# Shaping a minibinder against an Oleiphilus ribosomal subunit interface protein

A methionine at the very start of the chain marks this site on the ribosomal subunit interface protein of an unclassified Oleiphilus. It leads into a largely hydrophobic strand, beside a helix bearing several acidic side chains. The binder has 76 residues. Nothing here was measured: all structures and outcomes are computed.

Target, possibly one domain of the protein: MLYLNVNEKVLAYWERTIDLYYNIHLGSLVDDIESVNLFIDKQTSVQDTVYRCELDVIPANGQKISIALELENCGAAIEQIFAKARRSMLRRIRGINEPKTVAQTG

Starting binder: SAESASVSRRNGRIRIMIKVGNNYLVVYIRDNISRSALERKIRRLERKIRAGKEPPSYQEGLRLAYEELKKIRDAL

Predicted starting complex, target first:
């Protein structure tokens, strides 16, 4: 389940990109994810416009994964944040399915 | 409060989108979802609604998503 905390202008401009990258990166992990919360804020300063993106992934079991980044390119920010989320989820899933490695001593 | 659900089809998926206050709730379903997988999604959502742990506007949004999922199931 995906929760979007974005204003209407951000949604109108980026909704297709959000749909695409959510499904590419997290679509295969839906049974392992309880919810995903995406926040996007367009930050305009005197010098530059950047997009701050924050993503919280709540796994079906385990603790919340939180990722944040800022980029001038919102499409790249959306892709990168979902890609990072996928990598984090795969590490958690792999850690659950692999036996712990016992430390070797001489 | 939650608004009525917006339903669209994209890239082999059905997207259900509900505006909830200043936020959006989005659920994706594959076009070729099995009846058993859809029933599992419906039951999972029903349990979340019964738990009642979401803010009131999100609870209303969950109920709208639940109704849309049941419509899709009944069309299978």
């Amino acid at each position: 389940m995906l929760y979007l905390n974005v204003n209407e202008k951000v949604l109108a401009y980026w909704e297709r990109t959000i749909d695409l990258y959510y499904n590419i990166h997290l679509g295969s992990l839906v049974d392992d994810i309880e919810s995903v919360n995406l926040f996007i804020d367009k930050q305009t300063s005197v010098q530059d416009t950047v997009y701050r993106c924050e993503l919280d992934v709540i796994p079906a079991n385990g603790q919340k994964i939180s990722i944040a980044l800022e980029l001038e390119n919102c499409g790249a920010a959306i892709e990168q944040i979902f890609a990072k989320a996928r990598r984090s989820m795969l590490r958690r899933i792999r850690g659950i399915n692999e036996p712990k490695t016992v430390a070797q001593t001489g | 409060s939650a608004e009525s659900a917006s339903v669209s089809r994209r890239n082999g998926r059905i997207r259900i989108m509900i505006k909830v206050g200043n936020n959006y709730l989005v659920v994706y379903i594959r076009d070729n979802i099995s009846r058993s997988a859809l029933e599992r999604k419906i039951r999972r959502l029903e349990r979340k609604i019964r738990a009642g742990k979401e803010p009131p506007s999100y609870q209303e949004g969950l109920r709208l998503a639940y109704e849309e999922l049941k419509k899709i199931r009944d069309a299978l």

The binder's third strand pairs with the target's through backbone hydrogen bonds, from binder Y24 to target L4 and binder V26 to target L2. Its second strand offers basic residues to the target's helix, while its helices reach target M1 and E34. Each step mutates the working design, the best so far, and is compared with it. Mutations always refer to the binder.

## L62→R

The modelled interface deteriorates sharply. Leucine in the second helix packs against target M1, whereas arginine only grazes target Y3 and N37. The binder shifts, and its R15 loses target D19. A charge probably suits this hydrophobic spot poorly.

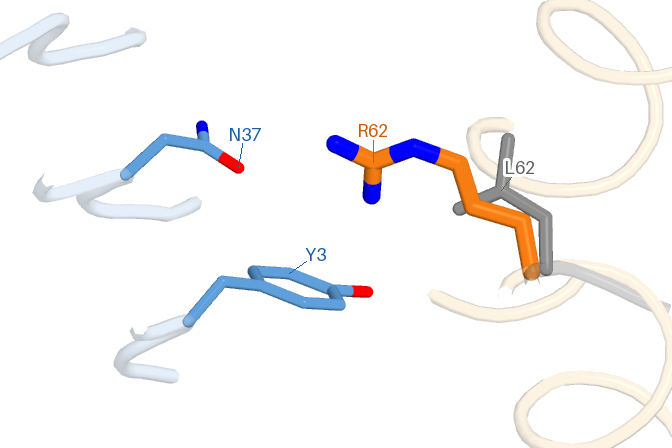
L62→R with target Y3 and N37, showing the old side chain in gray, the new in orange and the target in blue. The close-ups each come from a single predicted structure, whose polar contacts are dashed; the description keeps to bonds found in a majority of the models.

## M17→V + N22→Y + R40→D

Together these are predicted to be harmless but no improvement, and are not kept. Valine loses methionine's contact with target L11, while the loop tyrosine and helical aspartate only brush the target. In the shifted pose, binder R13 replaces R15 as the salt-bridge partner of target D19, which may compensate.

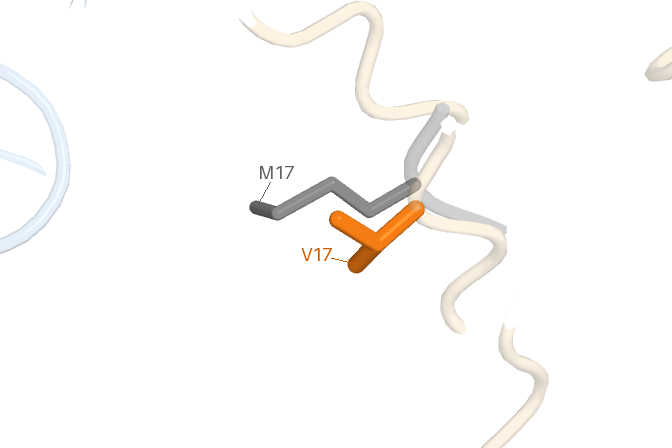
M17→V, with no target residue near enough to draw.

## R13→L + Y28→F

This pair is predicted to impair binding severely. Leucine cannot make arginine's hydrogen bond to target N23, and phenylalanine lacks the hydroxyl that bonds to target D19. The binder moves, and its Y24 stops packing on target L4 and V6. The effects of the two mutations cannot be separated.

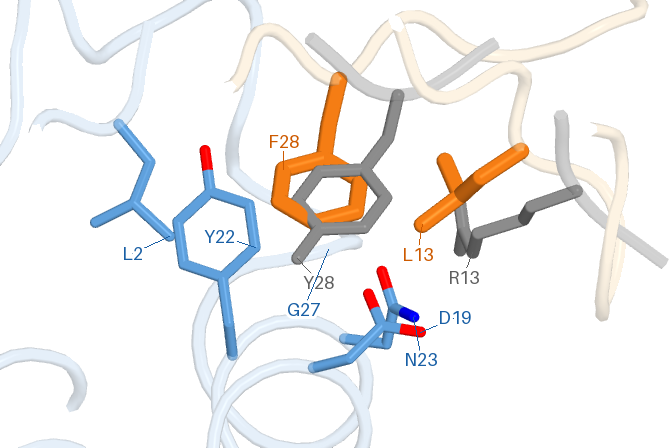
R13→L and Y28→F with target L2, D19, Y22 and N23.

## N23→D + Y24→N + Y28→A

The variant is expected to be a far weaker binder. It has no reliable pose, so its contacts are unknown. It gives up third-strand tyrosines that cover target L4, V6 and L11 at one end and D19, Y22 and N23 at the other, a plausible cause.

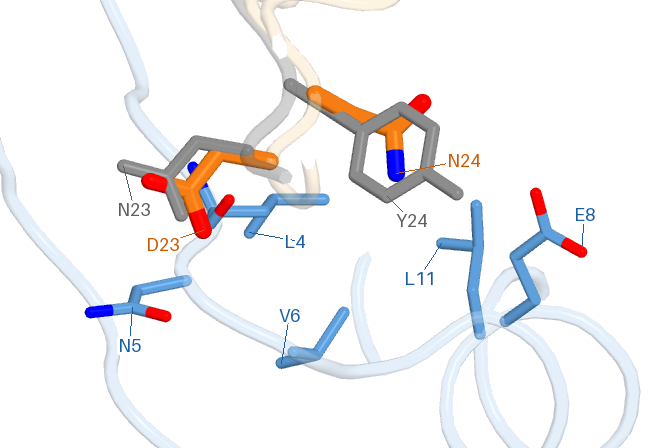
N23→D and Y24→N, overlaid on the earlier pose, with target L4, N5, V6, E8 and L11.

## M17→D

This mutation is expected to reduce affinity. Contact with target L11 disappears and the pose shifts. Valine also loses that contact, in a combination that is tolerated, so the likelier problem is a negative charge near this leucine and the acidic helix.

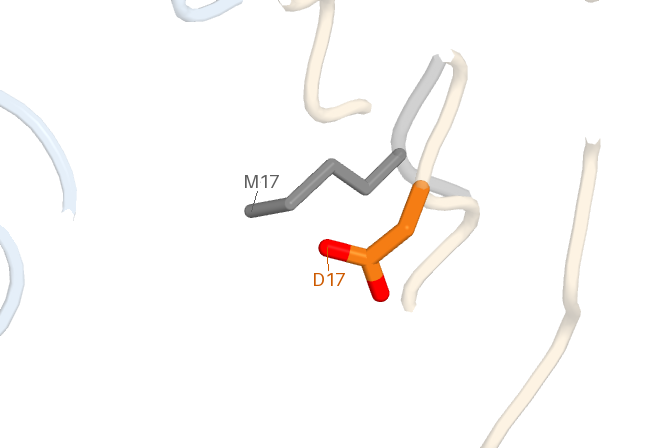
M17→D, with no target residue within drawing distance.

## R15→Y + Y24→W + Y28→E

The combination is predicted to be very harmful, and the model cannot place it with confidence. It removes the arginine's salt bridges to target E15 and D19, enlarges the ring over target L4 and puts an acid where tyrosine meets target D19. Any of these could contribute.

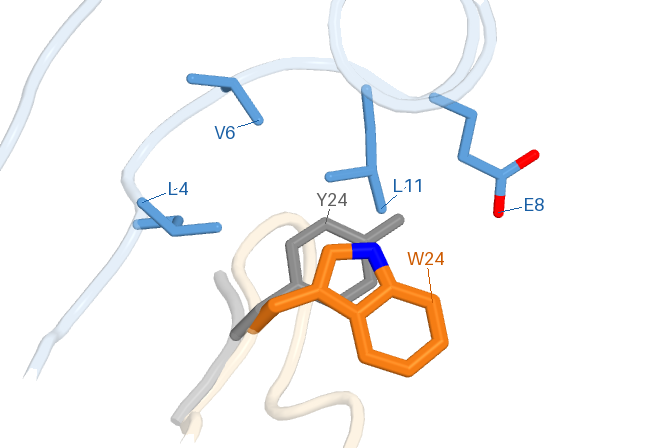
Y24→W, overlaid on the earlier pose, with target L4, V6, E8 and L11.

## Y28→F + R44→Y + E54→Q

The modelled interface deteriorates. In the first helix, Y44 trades arginine's salt bridge with target E34 for packing on target Y3, E34, S35 and I58 and a hydrogen bond to N37. Binder F28 slides from target D19 toward L2, L4 and E15, and Q54 makes no lasting contact. The new contacts apparently do not make up for those lost as the binder shifts.

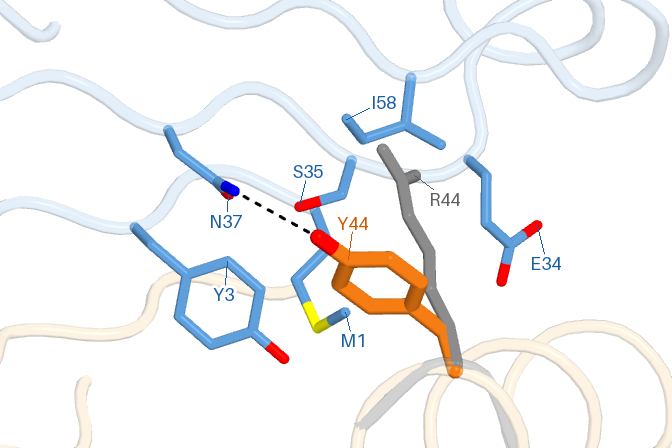
R44→Y with target M1, Y3, E34, S35, N37 and I58.

## R15→Y

On its own, this mutation is expected to reduce affinity drastically. No dependable pose remains. The second-strand arginine pairs with target E15 and D19, a turn apart on the helix, and a neutral ring presumably cannot replace that charge. This change could alone account for the earlier triple mutant containing it.

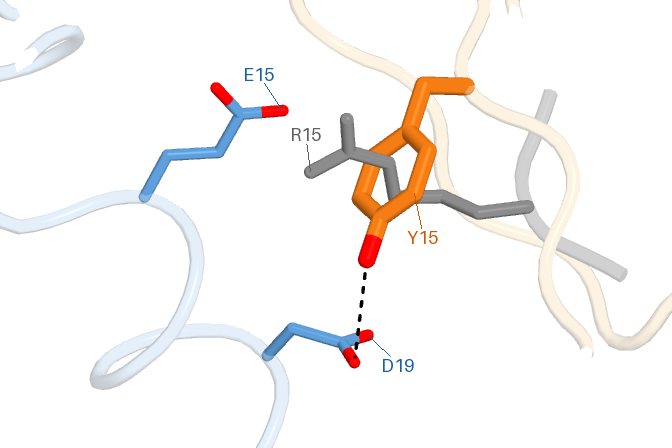
R15→Y with target E15 and D19.

## N23→G

The modelled interface improves, and this becomes the working design. The asparagine at the start of the binder's third strand packs on target N5, while glycine scarcely reaches target L4. The contacts do not explain the gain, although glycine's backbone freedom might ease strand pairing.

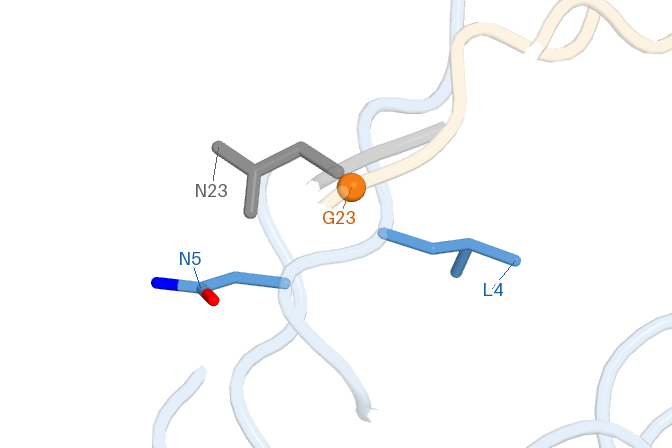
N23→G with target L4 and N5.

## N11→Y + Y28→Q + K48→A

A much weaker binder is expected. Glutamine hydrogen-bonds to target D19 and N23 but packs only on Y22. Alanine gives up lysine's salt bridge with target E34 and its packing on M1, and the loop tyrosine finds no stable partner. Polar bonds at position 28 seem insufficient to offset these losses.

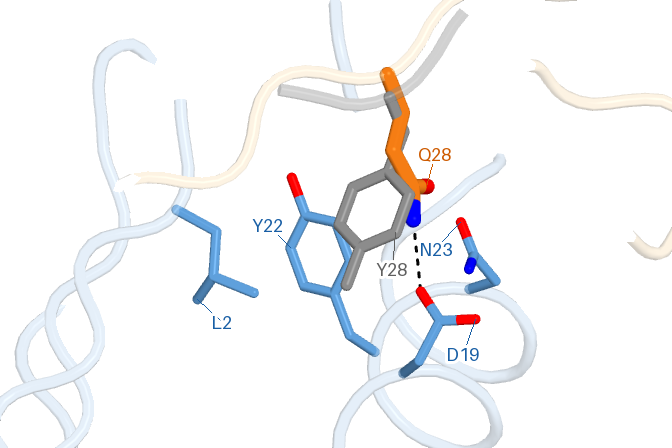
Y28→Q with target L2, D19, Y22 and N23.

## R13→A + R15→Y

These mutations are predicted to impair binding greatly, again leaving no trustworthy pose. They remove the arginines facing target N23, E15 and D19. Since R15→Y is so damaging alone, little can be inferred about the alanine.

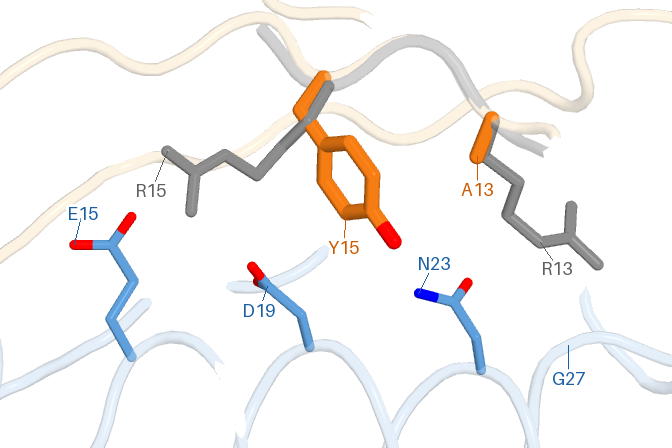
R13→A and R15→Y, overlaid on the earlier pose, with target E15, D19 and N23.

## R44→K + Y58→R

This pair is expected to enhance affinity, and both mutations are carried forward. In the second helix, R58 keeps tyrosine's packing on target Y3 and adds a hydrogen bond to target N37. Binder K44 loses the salt bridge that arginine makes with target D31 in the working design, and merely skims target V30 and I33. The new hydrogen bond is a plausible source of the gain, though neither mutation is tested alone.

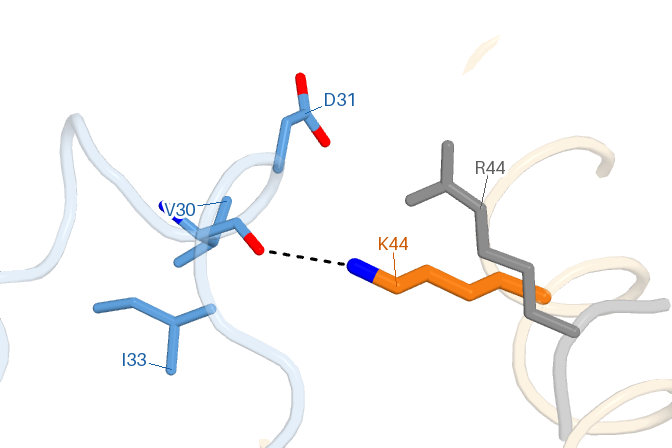
R44→K with target V30, D31 and I33.

## R13→L + Y28→F + R40→K

The modelled interface deteriorates badly. Leucine hardly reaches target N23, phenylalanine leaves target D19 to pack on L2 and Y22, and K40, like the arginine before it, has no settled contact. The displaced binder also loses its K48 salt bridge to target E34 and its L62 packing on target M1.

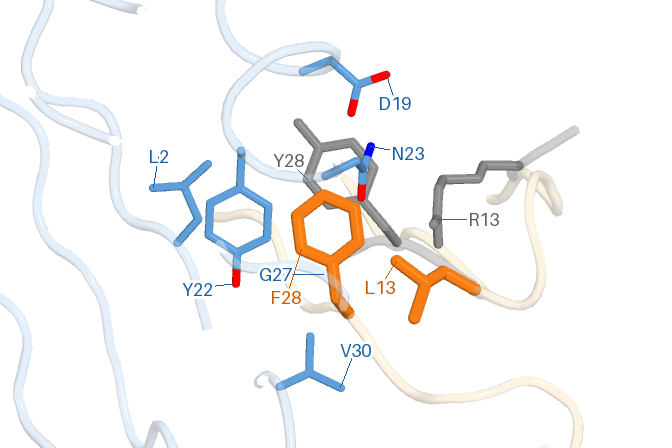
R13→L and Y28→F with target L2, D19, Y22, N23 and V30.

## L25→A + K48→E

The pair is predicted to be harmful. Alanine still touches target M1 and Y3, though with less surface than leucine. Glutamate loses lysine's contacts with target M1 and E34 and may be repelled by the latter. Either change could be responsible.

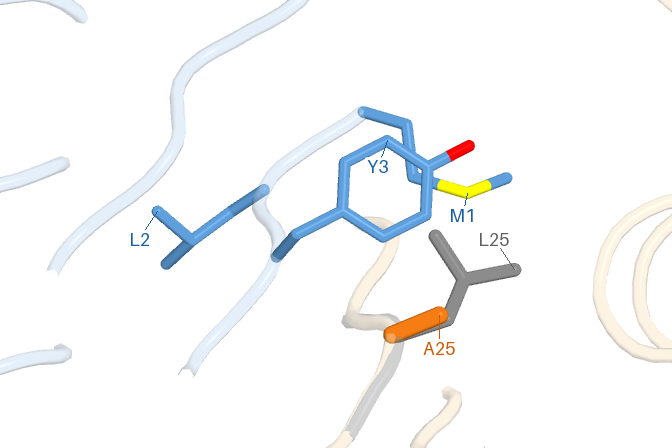
L25→A with target M1, L2 and Y3.

## R13→N + V26→T

A large reduction in affinity is expected. Asparagine hydrogen-bonds to target N23, where arginine packs. Threonine retains the backbone bond to target L2 but loses valine's packing on L2 and L4. A hydroxyl beside those leucines is a likely cost, although the asparagine may share responsibility.

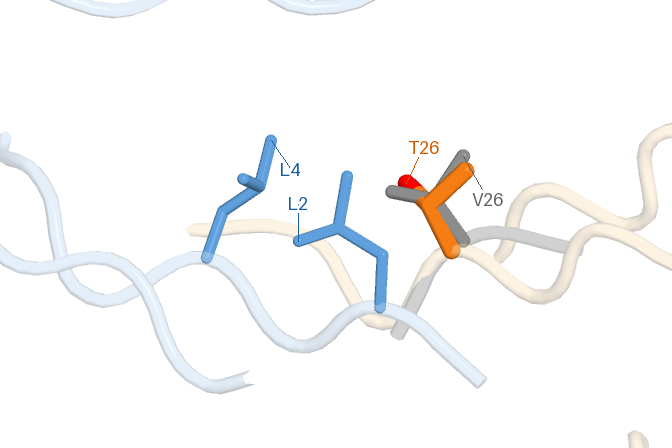
V26→T with target L2 and L4.

## Y28→F + R40→K + L69→A

The variant is expected to be a stronger binder and becomes the working design. Phenylalanine loses the hydrogen bond to target D19 but stays packed on D19, Y22 and N23, so the hydroxyl appears dispensable here. Binder K40 gains a salt bridge with target D31, and binder K44 now bonds to the backbone of target I33 and E34. Position 69 has no stable target contact before or after. The gain cannot be assigned to any one mutation.

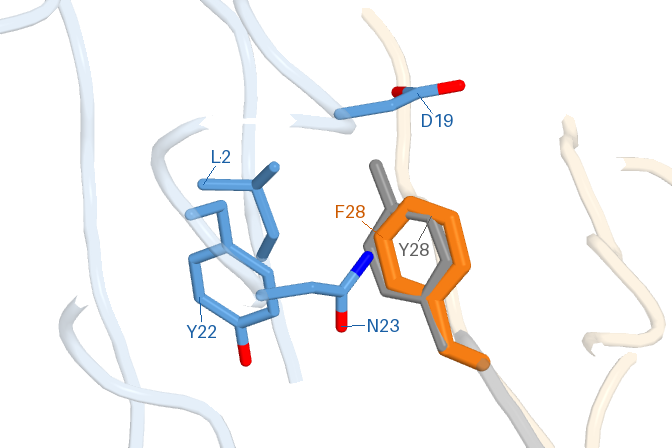
Y28→F with target L2, D19, Y22 and N23.

## P55→S + E60→A + E67→A

The modelled interface is essentially unchanged, and the working design stays. None of these loop and second-helix positions holds a steady contact with the target, which probably explains their tolerance. Binder L45 does lose its packing on target M1.

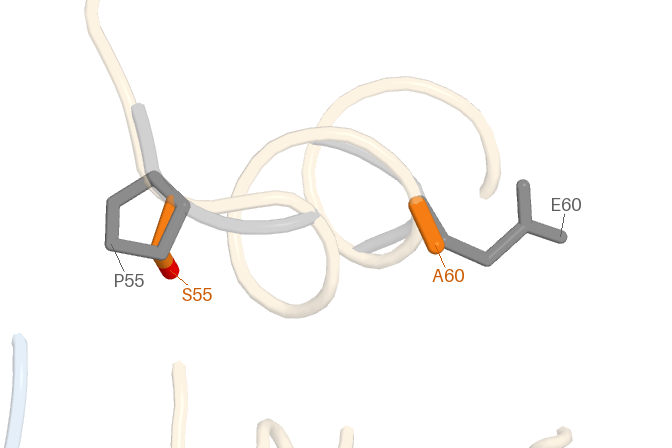
P55→S and E60→A, with no target residue close enough to show.

## R13→L + I33→P

The pair is predicted to be harmless, with no benefit, and is not adopted. Leucine packs on target N23 without arginine's hydrogen bond, and the loop proline stays clear of the target. R13→L is thus tolerated beside binder F28 here, although earlier variants with both fare very poorly in the model. The surrounding sequence seems to matter, in a way the contacts leave unexplained.

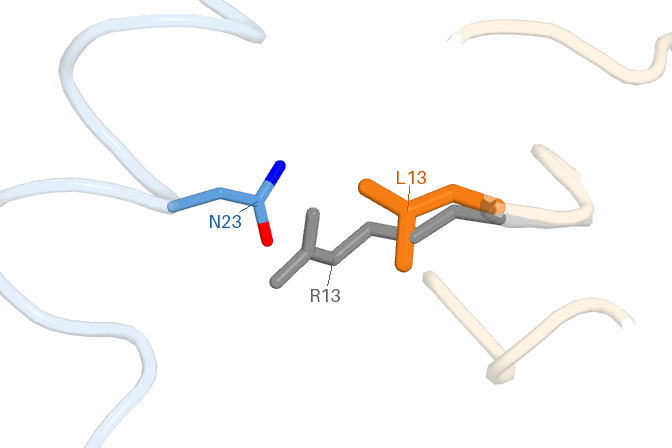
R13→L with target N23.

## The resulting design

The best design carries N23→G + Y28→F + R40→K + R44→K + Y58→R + L69→A. Its interface is modelled with confidence, and it is expected to be a much stronger binder than the starting sequence.

Final binder: SAESASVSRRNGRIRIMIKVGNGYLVVFIRDNISRSALEKKIRKLERKIRAGKEPPSRQEGLRLAYEEAKKIRDAL

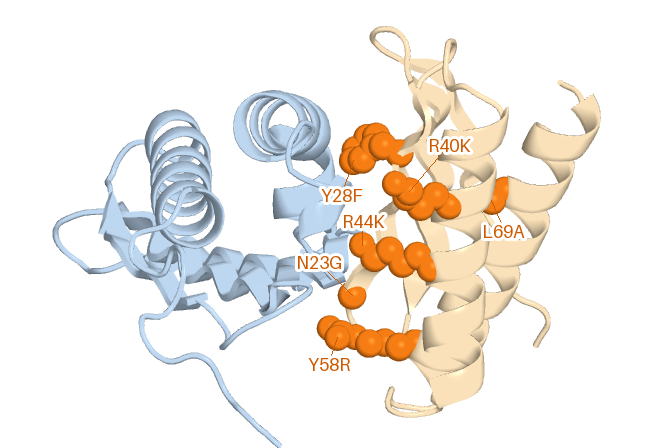
The final complex, with the target in pale blue, the binder in pale orange and the mutated side chains as orange spheres.

## What this target asks of a binder

The predictions favor a binder strand paired with target L2 and L4, with hydrophobic side chains at binder positions 24 to 26 covering these and target M1, Y3, V6 and L11. Glycine is preferred to asparagine at binder position 23. Position 28 suits an aromatic ring against target D19, Y22 and N23, and binder L62 supplies nonpolar packing on target M1.

Around this core, the predictions favor positive charge. The clearest case is binder R15, bridging target E15 and D19. The best design also pairs binder K19, K40 and K48 with target E8, D31 and E34, respectively, while binder K44 bonds to the target backbone and R58 reaches target N37. These contacts are not tested individually.

Single mutations argue against tyrosine at binder position 15, aspartate at 17 and arginine at 62. Combinations suggest, less firmly, avoiding polar side chains at 24 and 26, nonaromatic ones at 28 and loss of the positive charge at 48.